Designing a minibinder against a DUF4183 domain protein

The target is a DUF4183 domain-containing protein from the Bacillus cereus group, possibly just one domain of it. The site is a patch of strands and bordering loops, rich in serine, threonine, proline and small hydrophobic residues.

Target sequence: MPLQLMKVTVNATTTVNPNLKSTKYFYITPTSVPAGTPFAINFSLFRNDNGNPVTLPIFLPTNGYANLYMNGVLQMNAILSFTSSTPTTGSVVITIPGSPDTVILSGTPIILEIVTIDSDDSTTTIQT

Starting binder, 81 residues in three helices: SKAAAAKARAEARNNAKEVFEAMNKEAGGKLKGKEKKKIYKEIDDLFAKFDKAYKKGKFDKKKAFNDYVKLMEKIERAVNQ

Co-folded model of the target and the binder:
């Protein structure tokens, strides 16, 4: 007696609703800053959106990225690193793009934007 | 200009020292005397290396960044010991 197998065609569609969160930190250079040479900013010298000192460590998120703005202009090829998990002794190390003879003047606003991407909100539809 | 860039590098060296002093103060001021002098020397030596490479036209931005980050991580560990 032959067995017959019923073949089921399954089509699946997944809709993902990413949640994007942007946190911005503000700093004004107190001195000139050389392009190409590393420069550190202690976390406590950044200000949040309310103009208050940062009280939590700054990290690059696992799912996300960081942007650097100078005078409101996004910097391509900027190099960033974060040295610590503490708000009091941690710093951001930055290399500003440009030739080694280039200098960013004192009083230049710097914005560090940390973007976190959360994709827990997804929907999968199965069709038969 | 080259003169403005040299001044800015000197300011960056002083910034590294100010960041160290701020770190040490915030961690309870535990590094003193010889320990602080050692860190100041390490900062000066690193920036002397940068200036030498710059003068030779061989300044490597990625190497300088990595060396600086390693030094800053070492300093942070030392102040938090």
């Amino acid at each position: 007696m032959p067995l017959q197998l019923m073949k089921v065609t399954v089509n699946a569609t997944t809709t993902v609703n990413p949640n994007l969160k942007s946190t911005k930190y503000f700093y004004i250079t107190p001195t000139s800053v050389p392009a190409g040479t590393p420069f550190a900013i202690n976390f406590s010298l950044f200000r949040n959106d309310n103009g208050n000192p940062v009280t939590l460590p700054i990290f690059l998120p696992t799912n996300g990225y960081a942007n650097l703005y100078m005078n409101g202009v996004l910097q391509m090829n900027a190099i960033l690193s974060f040295t610590s998990s503490t708000p009091t002794t941690g710093s951001v190390v930055i290399t500003i793009p440009g030739s080694p003879d280039t200098v960013i003047l004192s009083g230049t606003p710097i914005i560090l934007e940390i973007v976190t991407i959360d994709s827990d909100d997804s929907t999968t539809t199965i069709q038969t | 200009s080259k003169a403005a860039a040299a001044k800015a590098r000197a300011e960056a060296r002083n910034n590294a020292k100010e960041v160290f002093e701020a770190m040490n103060k915030e961690a309870g001021g535990k590094l003193k005397g010889k320990e602080k002098k050692k860190i100041y020397k390490e900062i000066d030596d690193l920036f002397a290396k940068f200036d030498k490479a710059y003068k030779k036209g061989k300044f490597d931005k990625k190497k300088a960044f990595n060396d600086y980050v390693k030094l800053m991580e070492k300093i942070e560990r030392a102040v938090n010991q």

Every structure and binding outcome here is computed, and none is measured. Each trial modifies the incumbent, the best design so far, and is compared with it. Substitutions always name binder residues.

1. The first trial combines E11Q, K61R and F65W. Binder E11 hydrogen-bonds to target S32 and touches T31, K61 rests on target G36, and F65 covers target I79, L80, S81, V93 and I94. The model says the trio greatly weakens the interface. It finds no reliable way to dock the variant, so there are no new contacts to read. Tryptophan may be too large for the strand surface, but any of the three could be responsible. The starting design stays.

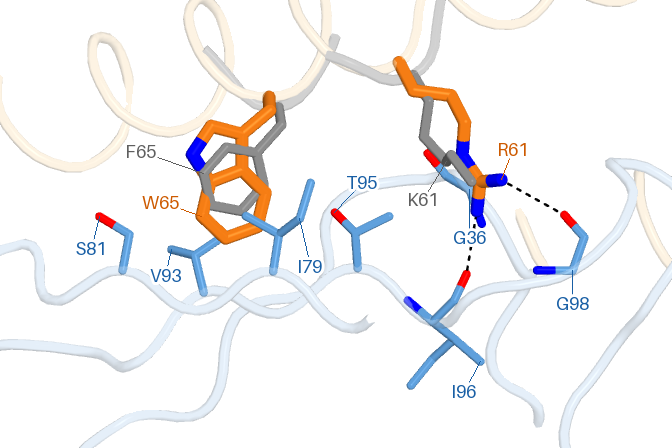
F65W and K61R near target G36, I79, S81 and V93, with old side chains gray, new ones orange and target residues blue. In every panel, a dashed line is a polar contact in that particular model; only those that persist from model to model count as bonds in the text.

2. Next come K2E and A8T. Binder K2 only grazes target D101, while A8 nestles against target S32, P34 and V103. What the pair produces is weaker predicted binding, and it is dropped. T8 keeps P34 and hydrogen-bonds to the target's P100 backbone, but loses S32 and V103, and binder E11 loses part of its hold. A branched side chain may push these loops away, while E2 brings negative charge near an aspartate.

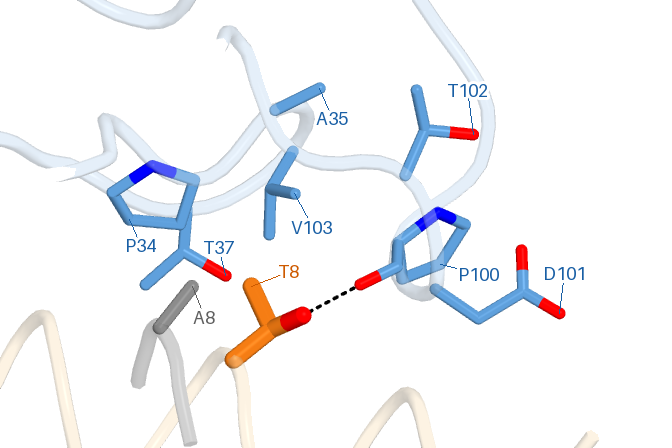
A8T with target P34, P100 and V103.

3. This trial makes S1F, F59A and E76I. Binder S1 has a backbone hydrogen bond with target D101, F59 touches target G36, and E76 hydrogen-bonds to target T89 and the G90 backbone. What the variant does to predicted binding is essentially nothing, so the incumbent stays. F1 hardly reaches D101, A59 has no lasting contact, and I76 lies against target T83, S84 and S85. Either the lost interactions matter little or the new packing compensates.

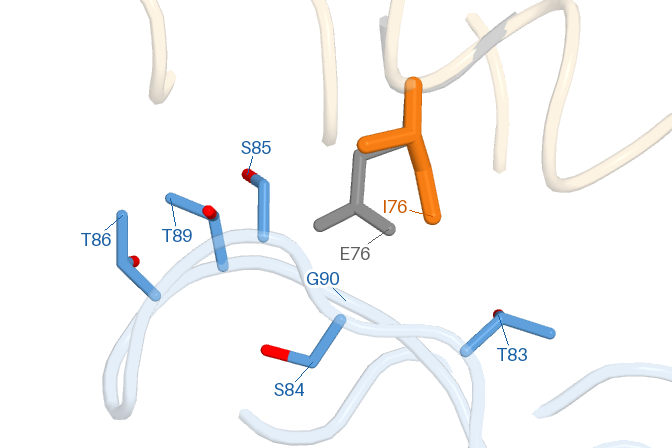
E76I with target T83, S84, S85 and T89.

4. Now take K2R and E11D. Binder K2 skims target D101, and E11 touches target T31 and bonds to both the side chain and backbone of S32. Given these substitutions, the variant is expected to surpass the incumbent, and both are carried forward. R2 still only skims D101, and D11 keeps T31 and the S32 side-chain bond. The shorter acid may cost less to hold in place, but the contacts show no obvious gain.

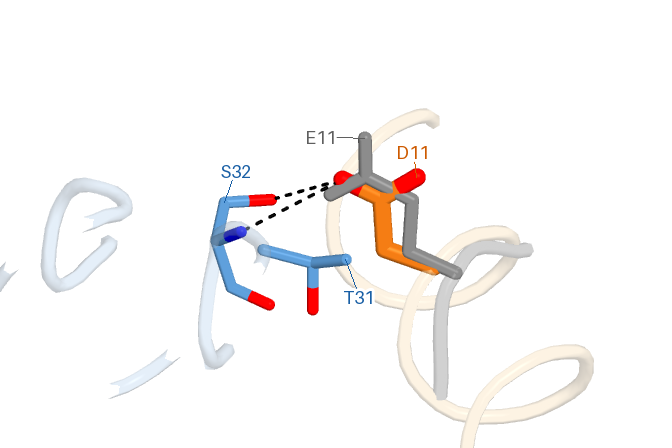
E11D with target T31 and S32.

5. Here the substitutions are A8Q, E26L and Y68L. Binder A8 sits against target P34 and V103, E26 against T88, and Y68 across P38, A40 and V93. With all three, the modelled complex seems far more loosely bound, and none is kept. Q8 trades V103 for a bond to the target's T102 backbone, L26 makes only glancing contact, and L68 reaches F39 but loses A40. Nearby binder A5 and R9 also lose contacts, which suggests that glutamine displaces helix 1. Losing the ring at 68 may add to the cost.

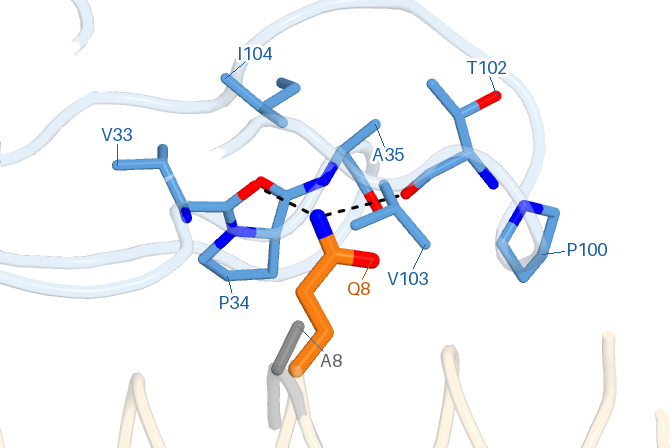
A8Q with target P34, T102 and V103.

6. The next pair is A22L and Y68F. Binder A22 scarcely reaches target N42, and Y68 lies over target P38, A40 and V93. The model says the pair strengthens the interface, making this the new incumbent. L22 packs against target N42 and L45, F68 keeps the tyrosine's partners, and binder E26 gains a hydrogen bond to target S44. Leucine plausibly fills empty space, and phenylalanine spares a mostly nonpolar patch a hydroxyl, though their shares cannot be separated.

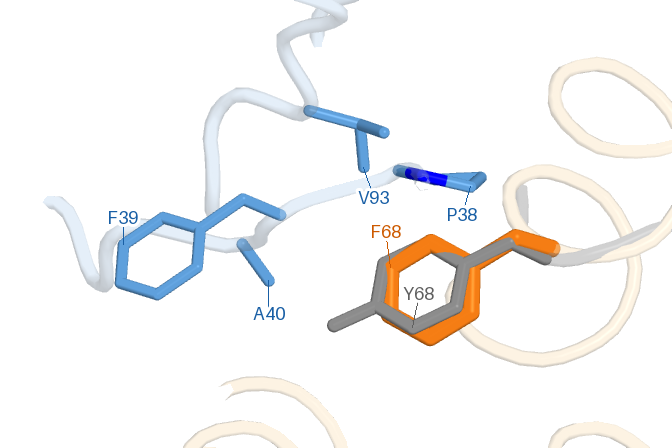
Y68F with target P38, F39, A40 and V93.

7. On helix 3, M72R and E73N replace residues touching target V93 and T83, respectively. What they produce in the prediction is roughly unaltered binding, so neither is adopted. R72 keeps V93 and hydrogen-bonds to target S81 and S91, while N73 makes no consistent contact. The new bonds may only repay the cost of taking arginine out of water, or offset the loss at 73.

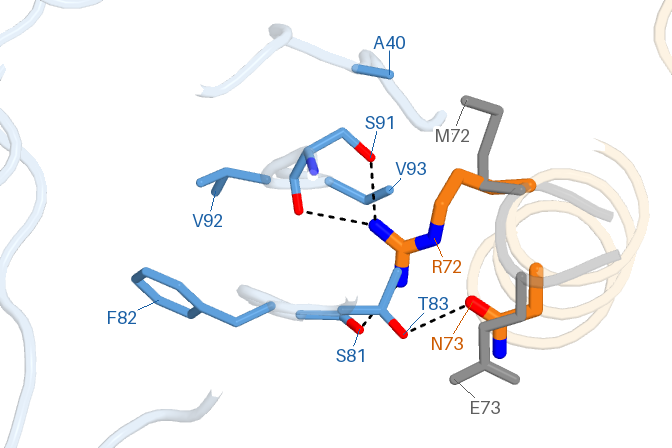
M72R and E73N with target S81, T83, S91 and V93.

8. This trial changes three phenylalanines through F47Q, F59L and F65H. Binder F47 touches target T37, F59 touches G36, and F65 covers the strand patch around I79 and V93. The variant improves predicted binding, and all three substitutions are carried forward. Q47 and L59 make little or no contact, but H65 keeps the old packing and adds hydrogen bonds to target S81 and T95. Binder R9 also forms a salt bridge with target D101. Histidine is the likeliest contributor, since a flat, polar ring suits hydrophobic residues flanked by hydroxyls.

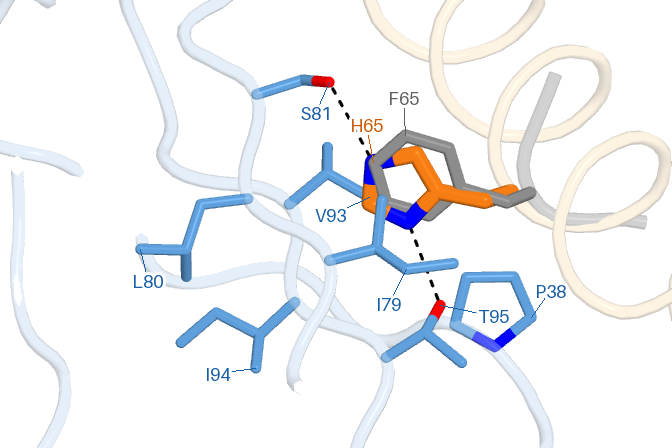
F65H with target I79, S81, V93 and T95.

9. Next are A8M and E73A. Binder A8 fits against target S32, P34 and V103, and E73 touches target T83. The variant is expected to fall short of the incumbent and is set aside. M8 reaches target P100 and D101 but loses S32, and A73 hardly meets T83. The R9 salt bridge and D11's bond to the S32 backbone both disappear. As with threonine and glutamine, a larger residue at 8 seems to disturb its neighbours.

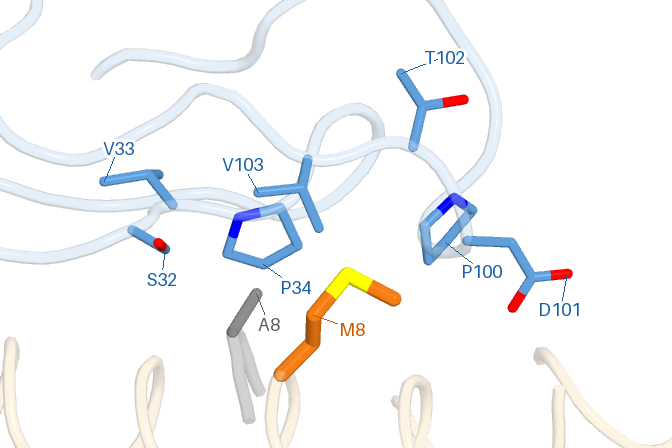
A8M with target S32, P34, P100, D101 and V103.

10. Now consider F68I and V69Q. Binder F68 spans target P38, F39, A40 and V93, and V69 also touches V93. With this pair, the predicted complex seems more loosely bound, so the incumbent stands. I68 retains only P38 and V93, while Q69 leaves V93 to hydrogen-bond with target S81 and the F82 backbone. The new polar contacts probably cannot replace the nonpolar surface that the ring and valine covered.

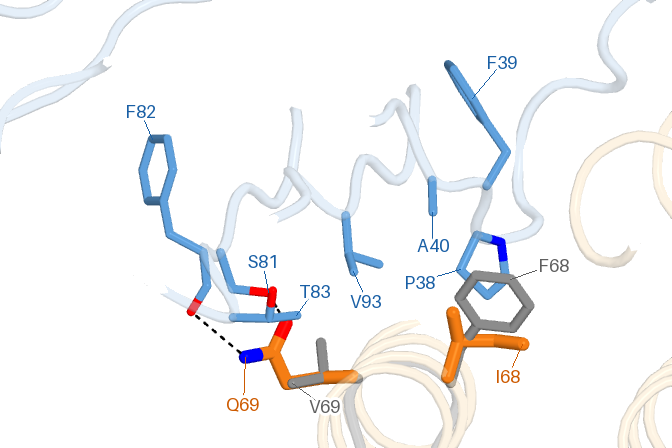
F68I and V69Q with target P38, F39, A40, S81, F82 and V93.

11. Helix 1 receives A12E, L22Y and A27T. Binder A12 rests on target P34, L22 meets N42 and L45, and A27 just brushes T89. The model says the set weakens the interface, and it is dropped. E12 adds target F39 and a bond to T37, Y22 exchanges L45 for a bond to S44, and T27 remains marginal. Meanwhile, binder D11 loses its bonds to S32 and V19 its backbone bond to N42, suggesting that the bigger side chains shift the helix.

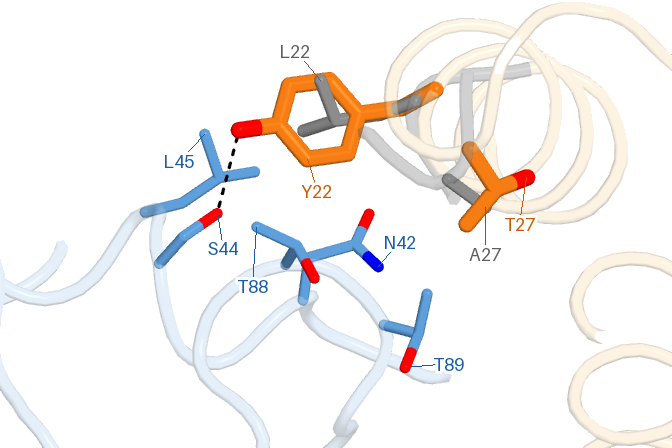
L22Y and A27T with target N42, S44, L45 and T89.

12. This trial pairs A5F with H65M. Binder A5 touches target D101, and H65 packs on the strands while bonding to target S81 and T95. The computed result is weaker binding, and the incumbent is unchanged. F5 adds target P100, but the neighbouring R9 salt bridge is lost. M65 keeps much of the packing and neither hydrogen bond. That fits a need for polarity at 65, although crowding at 5 could also explain it.

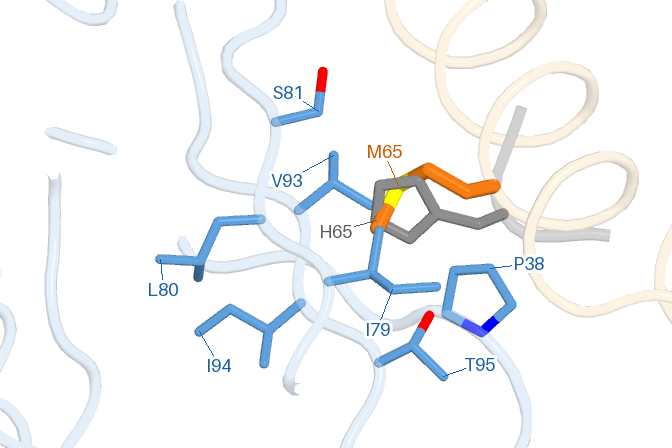
H65M with target I79, S81, V93 and T95.

13. Next come L22I and Y54V. Binder L22 contacts target N42 and L45, while Y54 lies against target P100 and D101 and hydrogen-bonds to S99 and D101. The variant does essentially nothing to predicted binding and is not adopted. I22 keeps both partners, V54 keeps only P100, and the R9 salt bridge goes again. Apparently neither that bridge nor the tyrosine's bonds are essential, so the bridge's loss alone is a poor explanation for earlier declines.

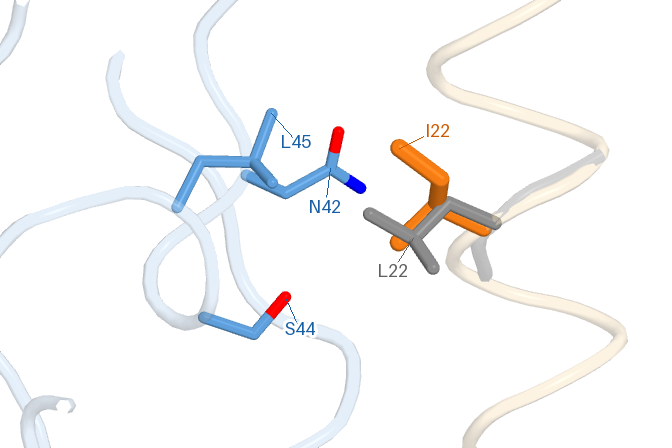
L22I with target N42, S44 and L45.

14. Here L22V is combined with E26H. Binder L22 packs against target N42 and L45, and E26 bonds to target S44 and touches T88. The variant is expected to roughly equal the incumbent, which stays. V22 keeps only N42, and H26 rests against S44 and T88 without the hydrogen bond. This edge of the site seems tolerant, though histidine's packing might mask a small loss from valine.

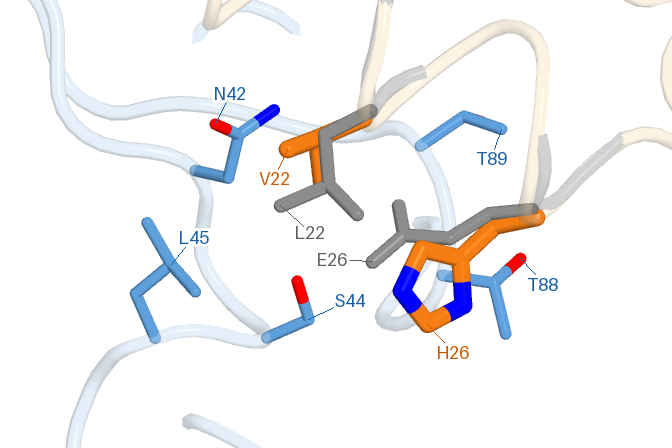
E26H and L22V with target N42, S44, L45 and T88.

15. This set is F50Y, K61S and H65F. Binder F50 touches target P38, K61 touches G36 and bonds to the G98 backbone, and H65 bonds to S81 and T95. With these substitutions, the modelled complex seems more loosely bound, and they are discarded. Y50 keeps P38, S61 bonds to the G36 backbone instead of G98, and F65 packs on the strands without hydrogen bonds. This again points to histidine's polar contacts, without isolating them.

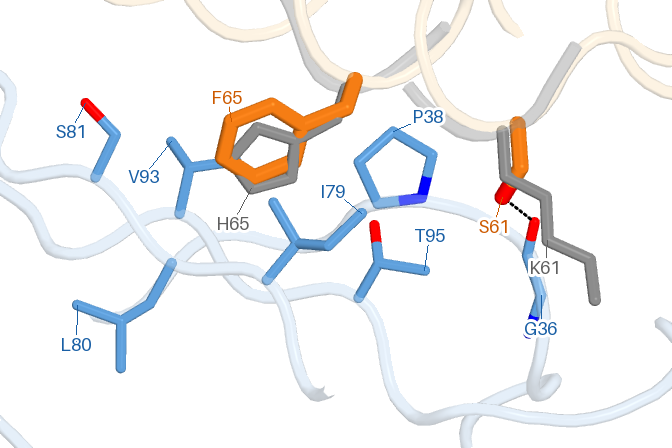
H65F and K61S with target G36, S81, V93 and T95.

16. Now F68D and M72S go in together. Binder F68 covers target P38, F39, A40 and V93, and M72 touches A40. The model says the pair severely weakens the interface, so it is rejected. No trustworthy bound arrangement emerges. The likely reason is that both substitutions strip away hydrophobic surface, and aspartate would also bury a charge with no partner.

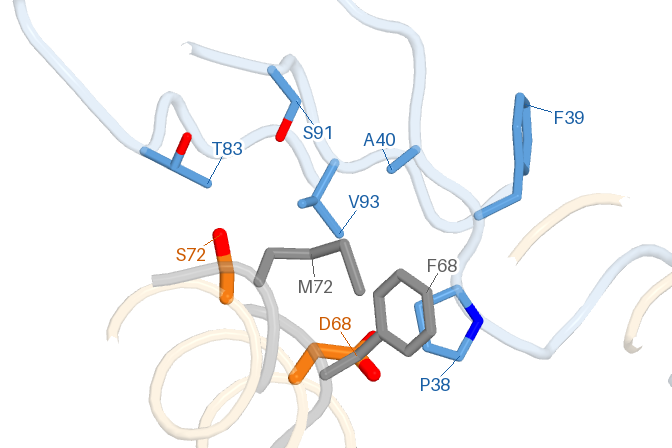
F68D and M72S, overlaid on the incumbent's pose, with target P38, F39, A40 and V93.

The best design overall comes from trial 8 and carries K2R, E11D, A22L, F47Q, F59L, F65H and Y68F. Its interface is confidently modelled, and it is predicted to bind far better than the start.

Final sequence: SRAAAAKARADARNNAKEVFELMNKEAGGKLKGKEKKKIYKEIDDLQAKFDKAYKKGKLDKKKAHNDFVKLMEKIERAVNQ

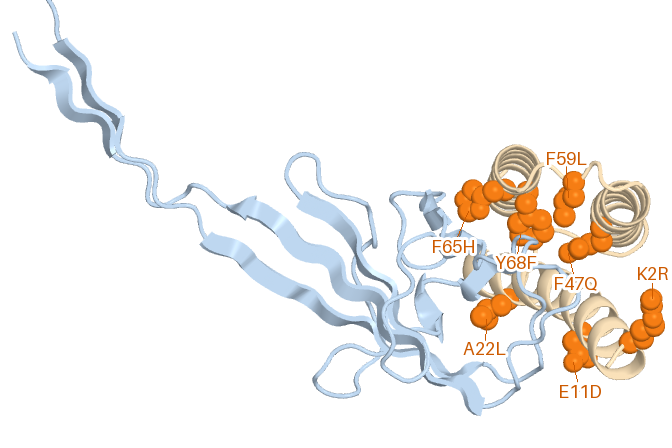
The whole final complex, with the target pale blue, the binder pale orange and side chains that differ from the start as orange spheres.

So what does this target want? Because substitutions came in groups, each preference is an inference. At the centre, the predictions favor phenylalanine at binder 68 over target P38, F39, A40 and V93, with valine beside it at 69. At 65 they favor histidine, which both packs on the strands and bonds to target S81 and T95.

Along helix 1, they favor alanine at 8, and perhaps at 5 and 12, close to the target's P34 and D101 loops. Aspartate suits 11, beside target S32, and a medium aliphatic residue suits 22, by target N42 and L45. Binder positions 54, 59 and 76 look more forgiving.

The predictions argue against bulk at 8, aliphatic or charged residues at 68, and tryptophan or purely nonpolar side chains at 65. They also give little reason to add hydrogen bonds at the expense of existing close packing.